The target is a cytochrome c-type biogenesis protein H Ig-like domain-containing protein from Halobacteriovoraceae, and the sequence used here may be just one domain of it. Its binding site combines a patch of strands with loops rich in methionine and proline, along with several charged side chains.

Target sequence: MNIIKLSILSVIMYAAFSVQAESLSGIVNIKGKVPKGTLYIFAKKFGSAMPMPLAVQRIESPKYPVKFMLDESKKMIPSIPFKGPFVIVARISPSGSAMDKTGVEVKTSKPISLGAKDIQLTLIGNQ

The starting design was a helical minibinder of 65 residues: MIEELEEKYEKYKKKFKELGISEEEFDEFYKYLKEDKNPKIKKILLELIFYDMEEEFPEEIKEIL

Predicted complex (target, then binder):
Amino acid sequence: MNIIKLSILSVIMYAAFSVQAESLSGIVNIKGKVPKGTLYIFAKKFGSAMPMPLAVQRIESPKYPVKFMLDESKKMIPSIPFKGPFVIVARISPSGSAMDKTGVEVKTSKPISLGAKDIQLTLIGNQ
Amino acid sequence: MIEELEEKYEKYKKKFKELGISEEEFDEFYKYLKEDKNPKIKKILLELIFYDMEEEFPEEIKEIL
Repeated sequence: MNIIKLSILSVIMYAAFSVQAESLSGIVNIKGKVPKGTLYIFAKKFGSAMPMPLAVQRIESPKYPVKFMLDESKKMIPSIPFKGPFVIVARISPSGSAMDKTGVEVKTSKPISLGAKDIQLTLIGNQ
Repeated sequence: MIEELEEKYEKYKKKFKELGISEEEFDEFYKYLKEDKNPKIKKILLELIFYDMEEEFPEEIKEIL
């Protein structure tokens, strides 16, 4: 067996491994009556009064539970790093606009690190 | 809409800094807004930002969208 061929194969394997995207994933559920509308699931930087939104997933007709994944492919501004700690927000917009204040939203309360899985968010509506 | 934001660059840079967005983050945001691509994502980005801005933000900022 050629030792040089084994070394080349190992390097290729490492390169492939290093391409994996870092992400945030979880589930959005509801409790009570939540209005119909567009669901926005997005990440903001934790610790600022108005942190820049970093990544978003938009779902026009959500069917709960909604699985989500925020990664580099969902970044809003490509040149701003997708790094934590994060706040994850789920917001229902009855009008479809992401600035609609008539809907329902929920946020994570503790800082979320990049790579977090099984993030649980529950939109609580009217009874 | 983006053209009006470019005309008000210094005003918005100062306002965003007061609300916790660094000058470096604002400059990357501003640079991205000037690029002629991703108009739907940019609209969502602006709507998310304006949601977090207080409701007393002037109506002319809403019209930038």

The binder's third helix supplied much of the initial interface, lying against target residues Phe42, Pro53, Met76 and the loop from Ser97 to Lys101. Its second helix met the target's loop from Met76 to Ile80. All structures and outcomes here are computed predictions, and none has been tested in the lab.

A script chose the swaps, making each variant from the best design so far, called the reference. Swapped residues always belong to the binder.

## Glu28→Arg/Glu47→Ala

In the second helix, Glu28 hydrogen-bonded to target Ser79 and touched Ile80. In the third, Glu47 lay along target Ser97, Ala98 and Met99, hydrogen-bonding to the serine and the alanine's backbone. Computed binding held about level, and the reference stayed. Arg28 bonded to the Ser79 backbone, while Ala47 still touched Ala98 and Met99. Glu47's hydrogen bonds therefore seemed dispensable, at least in this pairing.

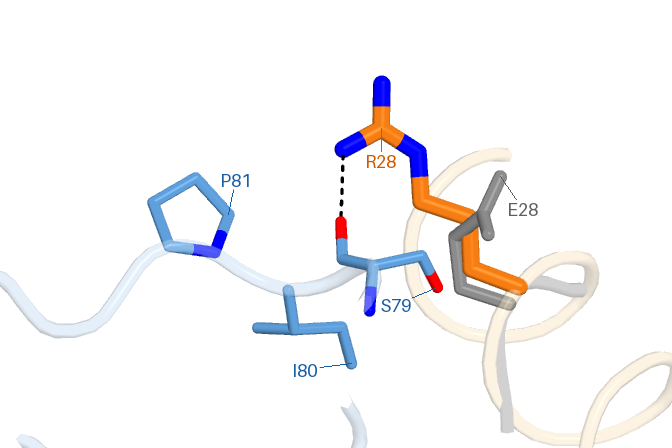
Glu28→Arg beside target Ser79, Ile80 and Pro81, with the old side chain in gray, the new one in orange and target residues in blue. These views use one predicted model apiece and draw its polar contacts as dashes; the text counts only contacts that most of the models share.

## Leu19→Ile/Lys40→Tyr

Leu19 in the first helix rested on target Met50, while Lys40 in the third had no lasting contact. By the model, this variant was about as likely to bind as the reference, and it was not kept. Ile19 lost touch with the target, but Tyr40 hydrogen-bonded to target Arg58, so loss and gain may have cancelled.

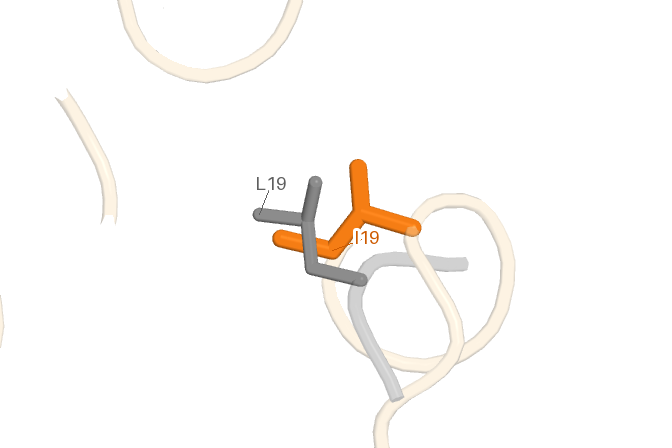
Leu19→Ile, with the old binder laid onto the new pose and no target residue near enough to draw.

## Tyr51→Leu

Tyr51, in the third helix, sat among target Arg91, Met99, Asp100 and Lys101, with its backbone hydrogen-bonded to that lysine. Computed binding fell sharply with leucine, and the binder could not be placed reliably. A branched, wholly nonpolar side chain may be a poor match for such charged surroundings.

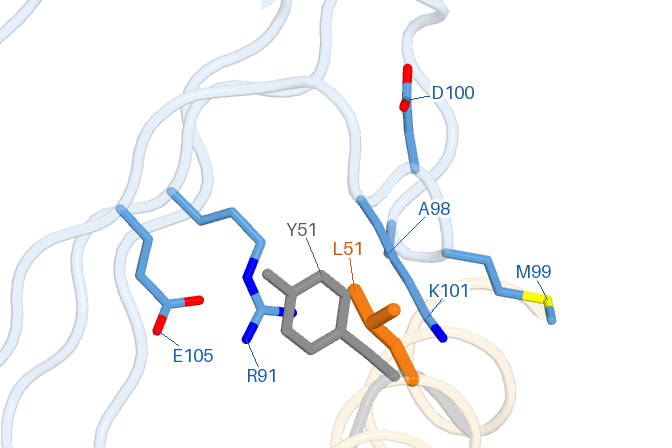
Tyr51→Leu among target Arg91, Met99, Asp100 and Lys101.

## Leu19→Lys/Tyr51→Ser

This variant replaced both the leucine on target Met50 and the tyrosine beside target Arg91 and Lys101. Predicted binding hardly moved, leaving the reference in place. In a shifted pose, Lys19 only grazed target Ala49. Ser51 hydrogen-bonded to Arg91, touched target Met99 and kept the backbone bond to Lys101. A polar contact may thus make up for a missing ring, though the second swap clouds the comparison.

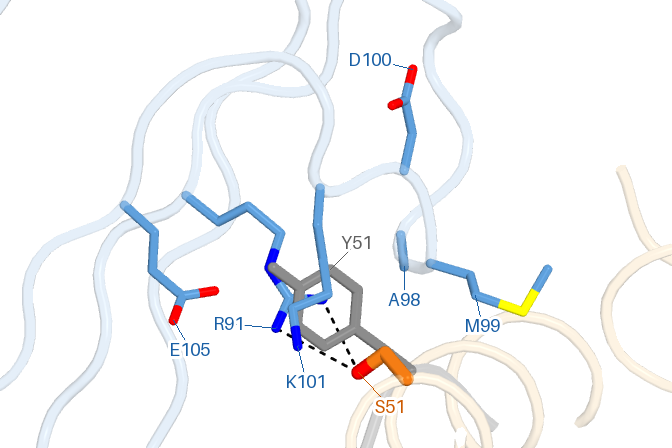
Tyr51→Ser with target Arg91, Met99, Asp100 and Lys101.

## Glu47→Phe

Glu47, hydrogen-bonded to target Ser97 and Ala98, was exchanged for an aromatic residue. The result was expected to be a much weaker binder, and no dependable pose emerged. Since alanine had been tolerated without those bonds, the ring's bulk against the loop was the likelier problem.

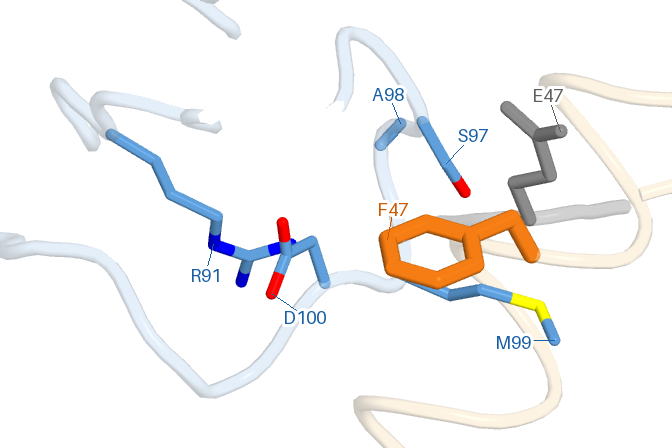
Glu47→Phe laid onto the earlier design's pose, near target Ser97, Ala98 and Met99.

## Glu47→Trp

Tryptophan next took the glutamate's place against the target's Ser97 to Met99 stretch. Computed binding went down steeply. The model found no convincing arrangement, so there were no new contacts to inspect, but a rigid double ring plausibly needs more room than this loop allows.

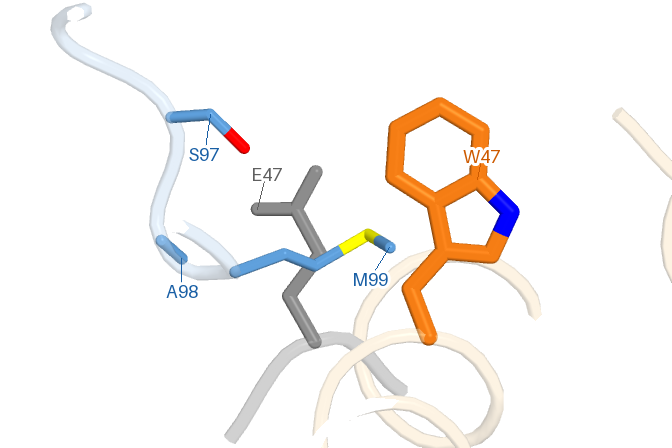
Glu47→Trp beside target Ser97, Ala98 and Met99.

## Ile41→Lys

Ile41, early in the third helix, leaned on target Met76. Lysine left computed binding essentially unchanged and was not adopted. It still touched Met76 and added hydrogen bonds to the backbone of target Lys75 and Met76. Binder Tyr32 and Leu48 stopped packing against that methionine, however, which may have offset the gain.

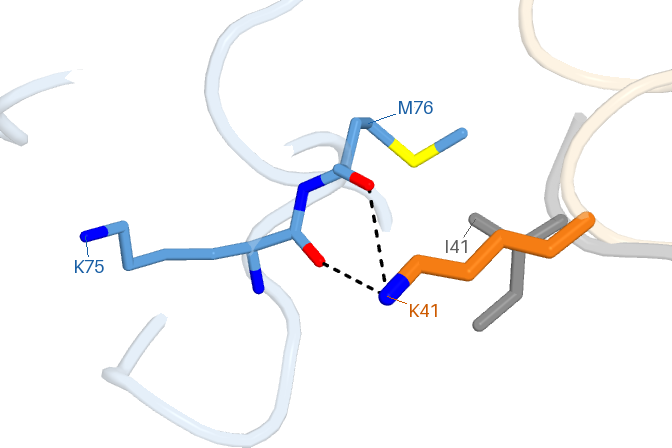
Ile41→Lys next to target Lys75 and Met76.

## Phe29→Tyr/Tyr51→Trp

Phe29 in the second helix touched target Met52 and Ile77, and Tyr51 occupied the patch around target Arg91 and Lys101. The variant was expected to bind about as well as the reference, which was retained. Tyr29 added a hydrogen bond to the target's Pro53 backbone, and Trp51 reached target Glu105. Binder Asp52 gained a salt bridge to Arg91 but also came near the like-charged Glu105, so the added contacts may have carried a cost.

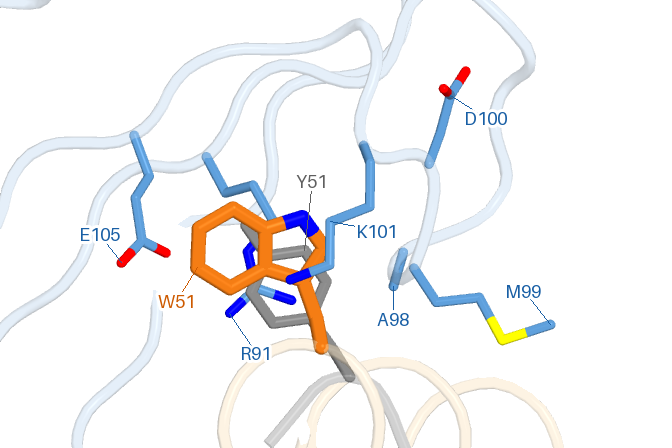
Tyr51→Trp among target Arg91, Met99, Lys101 and Glu105.

## Glu47→Gly/Tyr51→Phe

Both original residues lay against the target's Ser97 to Lys101 loop. With the pair replaced, the design was less likely to bind, by the model. Phe51 preserved the tyrosine's contacts, whereas Gly47 only brushed target Ala98 and Met99. Glycine offers little packing and tends to loosen helices, making it a suspect, but the loss of the tyrosine hydroxyl could also have mattered.

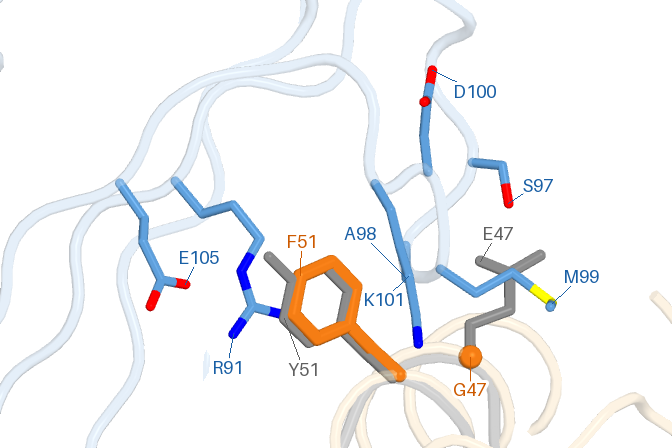
Glu47→Gly/Tyr51→Phe beside target Arg91 and the loop from Ser97 to Lys101.

## Glu47→Tyr

Tyrosine, a ring with a hydroxyl, replaced the glutamate that bonded to target Ser97 and Ala98. The model judged binding far less likely and gave no trustworthy pose. Phenylalanine, tryptophan and tyrosine had now behaved alike, suggesting that a ring is too bulky here even when it can hydrogen-bond.

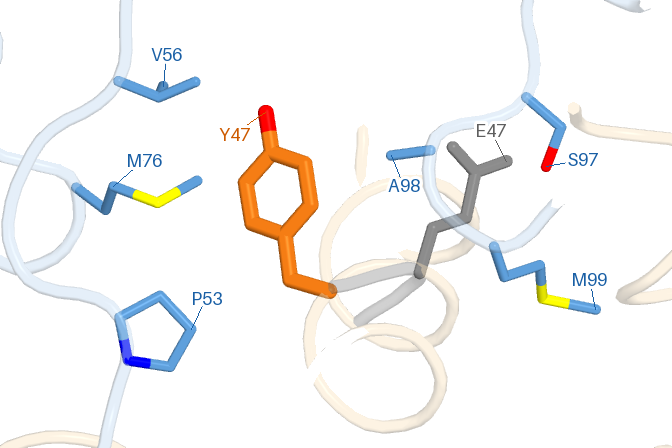
Glu47→Tyr laid onto the earlier design's pose, with target Pro53, Met76, Ser97, Ala98 and Met99.

## Phe50→Leu

Phe50, in the third helix, made only glancing contact with target Met99. Computed binding went up with leucine, and this variant became the reference. Leu50 settled against Met99, and binder Glu25 picked up a contact with target Ile80. The smaller aliphatic side chain probably fitted the methionine better than the flat ring had.

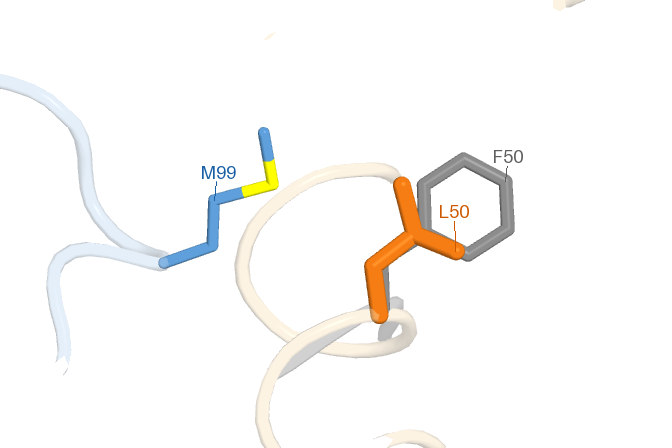
Phe50→Leu beside target Met99.

## Leu45→Ala

Leu45 pointed from the third helix toward target Pro53, Met76 and Ile77. The alanine variant was expected to be a stronger binder and became the reference, carrying Leu50 with it. Ala45 touched only Met76, but the pose shifted. Binder Leu19 left target Met50 and binder Phe16 met it instead, while binder Glu23 reached target Ser48 and hydrogen-bonded to the Ala49 backbone. Removing bulk apparently let the binder settle more favorably against that loop.

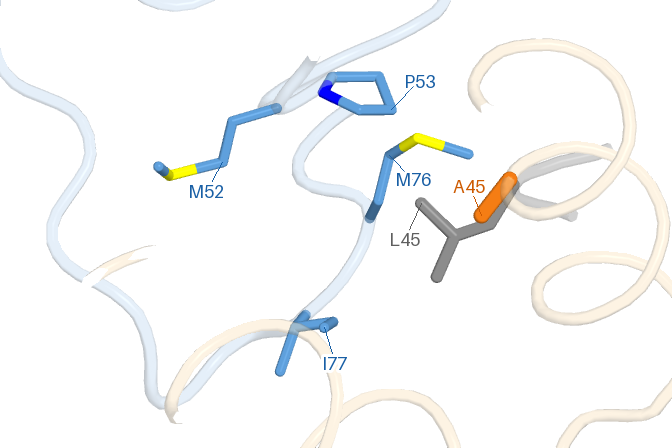
Leu45→Ala with target Met52, Pro53, Met76 and Ile77.

## Ile49→Met

One helical turn further along, Ile49 rested on target Pro53. Methionine sent computed binding far down. Met49 touched target Pro51 instead, the pose moved, and binder Glu23 lost its hold on target Ser48, Ala49 and Met50. The compact, branched isoleucine may have been setting the alignment that those contacts needed.

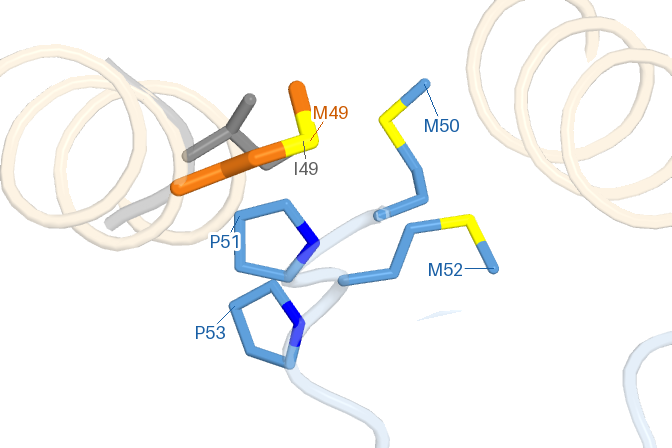
Ile49→Met beside target Met50, Pro51, Met52 and Pro53.

## Ile41→Lys/Glu59→Lys

Ile41 still touched target Met76, while Glu59 in the fourth helix had no regular partner on the target. By the model, this variant was more likely to bind, and both swaps joined the reference. Lys41 lay against Met76 and hydrogen-bonded to its backbone, a double role suited to a long carbon chain with an amine tip. Lys59 made no stable contact. Because Ile41→Lys alone had been neutral in the starting design, the gain could reflect the altered pose, the charge reversal at position 59, or both.

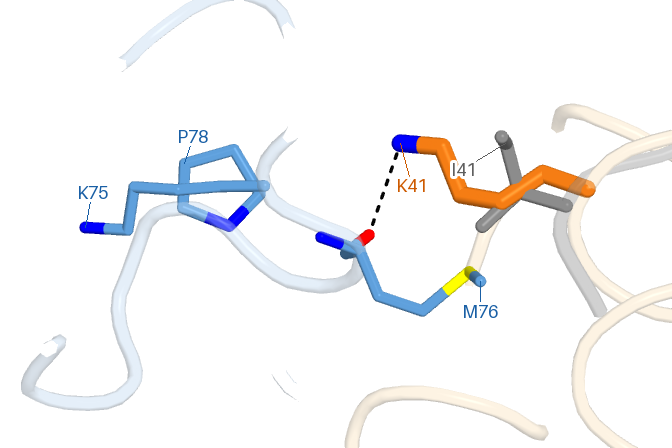
Ile41→Lys near target Lys75, Met76 and Pro78.

## Glu54→Asp

Glu54, late in the third helix, formed a salt bridge with target Lys101. Aspartate gave what was expected to be a far weaker binder. Asp54 held no contact, the pose shifted, and binder Phe16 and Glu23 came away from target Met50. The charge was the same, but a side chain one carbon shorter probably could not reach the lysine.

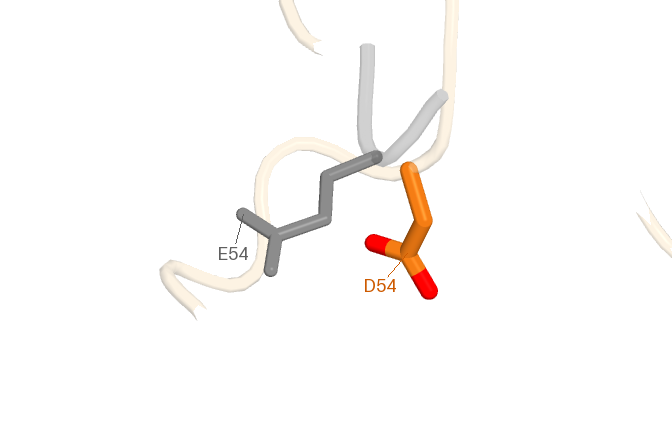
Glu54→Asp, with the old binder laid onto the new pose and no target residue within drawing range.

## Lys8→His

Lys8 in the first helix only skimmed target Met99. With histidine there, computed binding went down. His8 had no persistent contact, binder Glu25 lost its salt bridge to target Lys45, and binder Glu23 lost its hydrogen bond to target Ser48, which Glu25 took up. The contacts do not explain how so peripheral a swap caused this rearrangement.

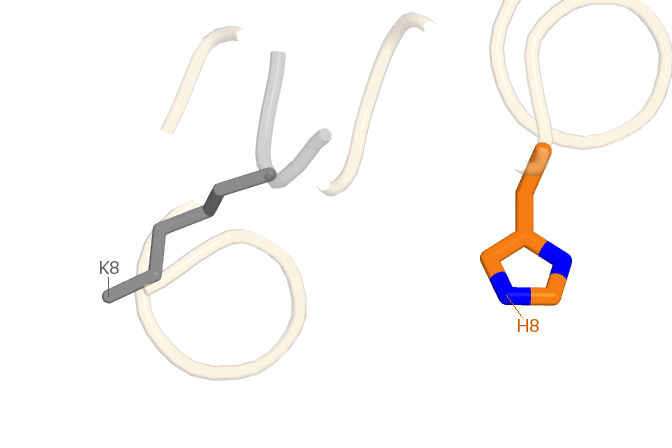
Lys8→His, with the old binder overlaid on the new pose and no target residue close enough to show.

## Ala45→Leu

This swap returned Ala45, which touched only target Met76, to its original leucine. The design became much less likely to bind, by the model. Leu45 regained target Pro53 and Ile77, and the shifted pose restored starting contacts such as binder Leu19 on target Met50, at the cost of Glu23's bond to target Ser48. This supported the idea that a small residue here permits a better overall fit, despite touching less itself.

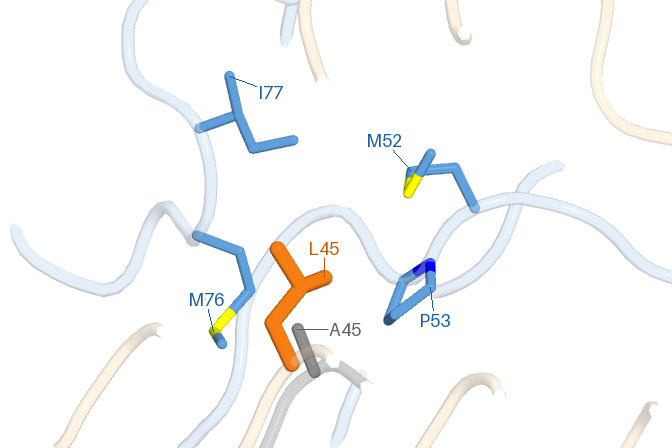
Ala45→Leu with target Met52, Pro53, Met76 and Ile77.

## Leu19→Tyr

In the reference, Leu19 no longer had a consistent contact with the target. Computed binding dropped a long way with tyrosine, which made none either. Binder Ile21 came off target Met50, and binder Phe29 off target Ile80. These changes hardly account for so large a fall, though the ring may have disturbed the binder's own packing.

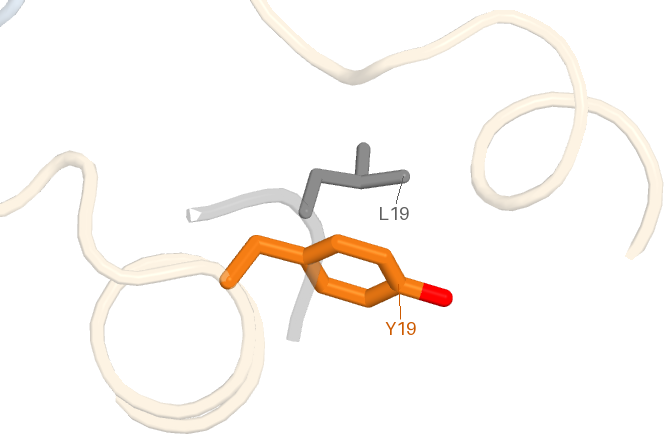
Leu19→Tyr, with no target residue near enough to be drawn.

## What this target wants from a binder

The best design combined Ile41→Lys/Leu45→Ala/Phe50→Leu/Glu59→Lys. It was expected to be a much stronger binder than the starting design, and its interface was predicted with confidence.

Final sequence: MIEELEEKYEKYKKKFKELGISEEEFDEFYKYLKEDKNPKKKKIALELILYDMEEEFPKEIKEIL

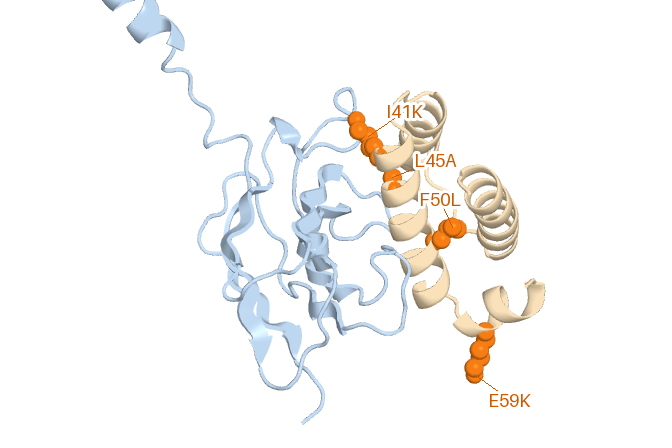
The whole final complex, with the target in pale blue, the binder in pale orange and side chains that differ from the start as orange spheres.

The predictions favor a third helix with carefully sized nonpolar side chains: a small alanine at 45 beside target Met76, isoleucine at 49 on target Pro53, and leucine at 50 on target Met99. Binder Leu48 covered target Phe42, Pro53 and Val56, while binder Phe16 and Phe26 met the target's Met50 loop, although these positions were never varied.

Around that core, the model favors polar side chains with enough reach, especially glutamate at 54 for target Lys101. Lysine at 41 suits the target's Met76 backbone, though its benefit appeared only alongside Lys59. Binder Glu23's contact with target Ser48 accompanied the better pose and vanished in several variants predicted to be weaker. Position 51 accepted tyrosine and, in paired swaps, tryptophan or serine, all side chains able to hydrogen-bond.

The predictions argue against aromatic rings and possibly glycine at 47, leucine at 45 or 51, methionine at 49 and aspartate at 54. They also favor keeping Lys8 and Leu19, where histidine and tyrosine respectively lowered computed binding despite little or no direct contact with the target.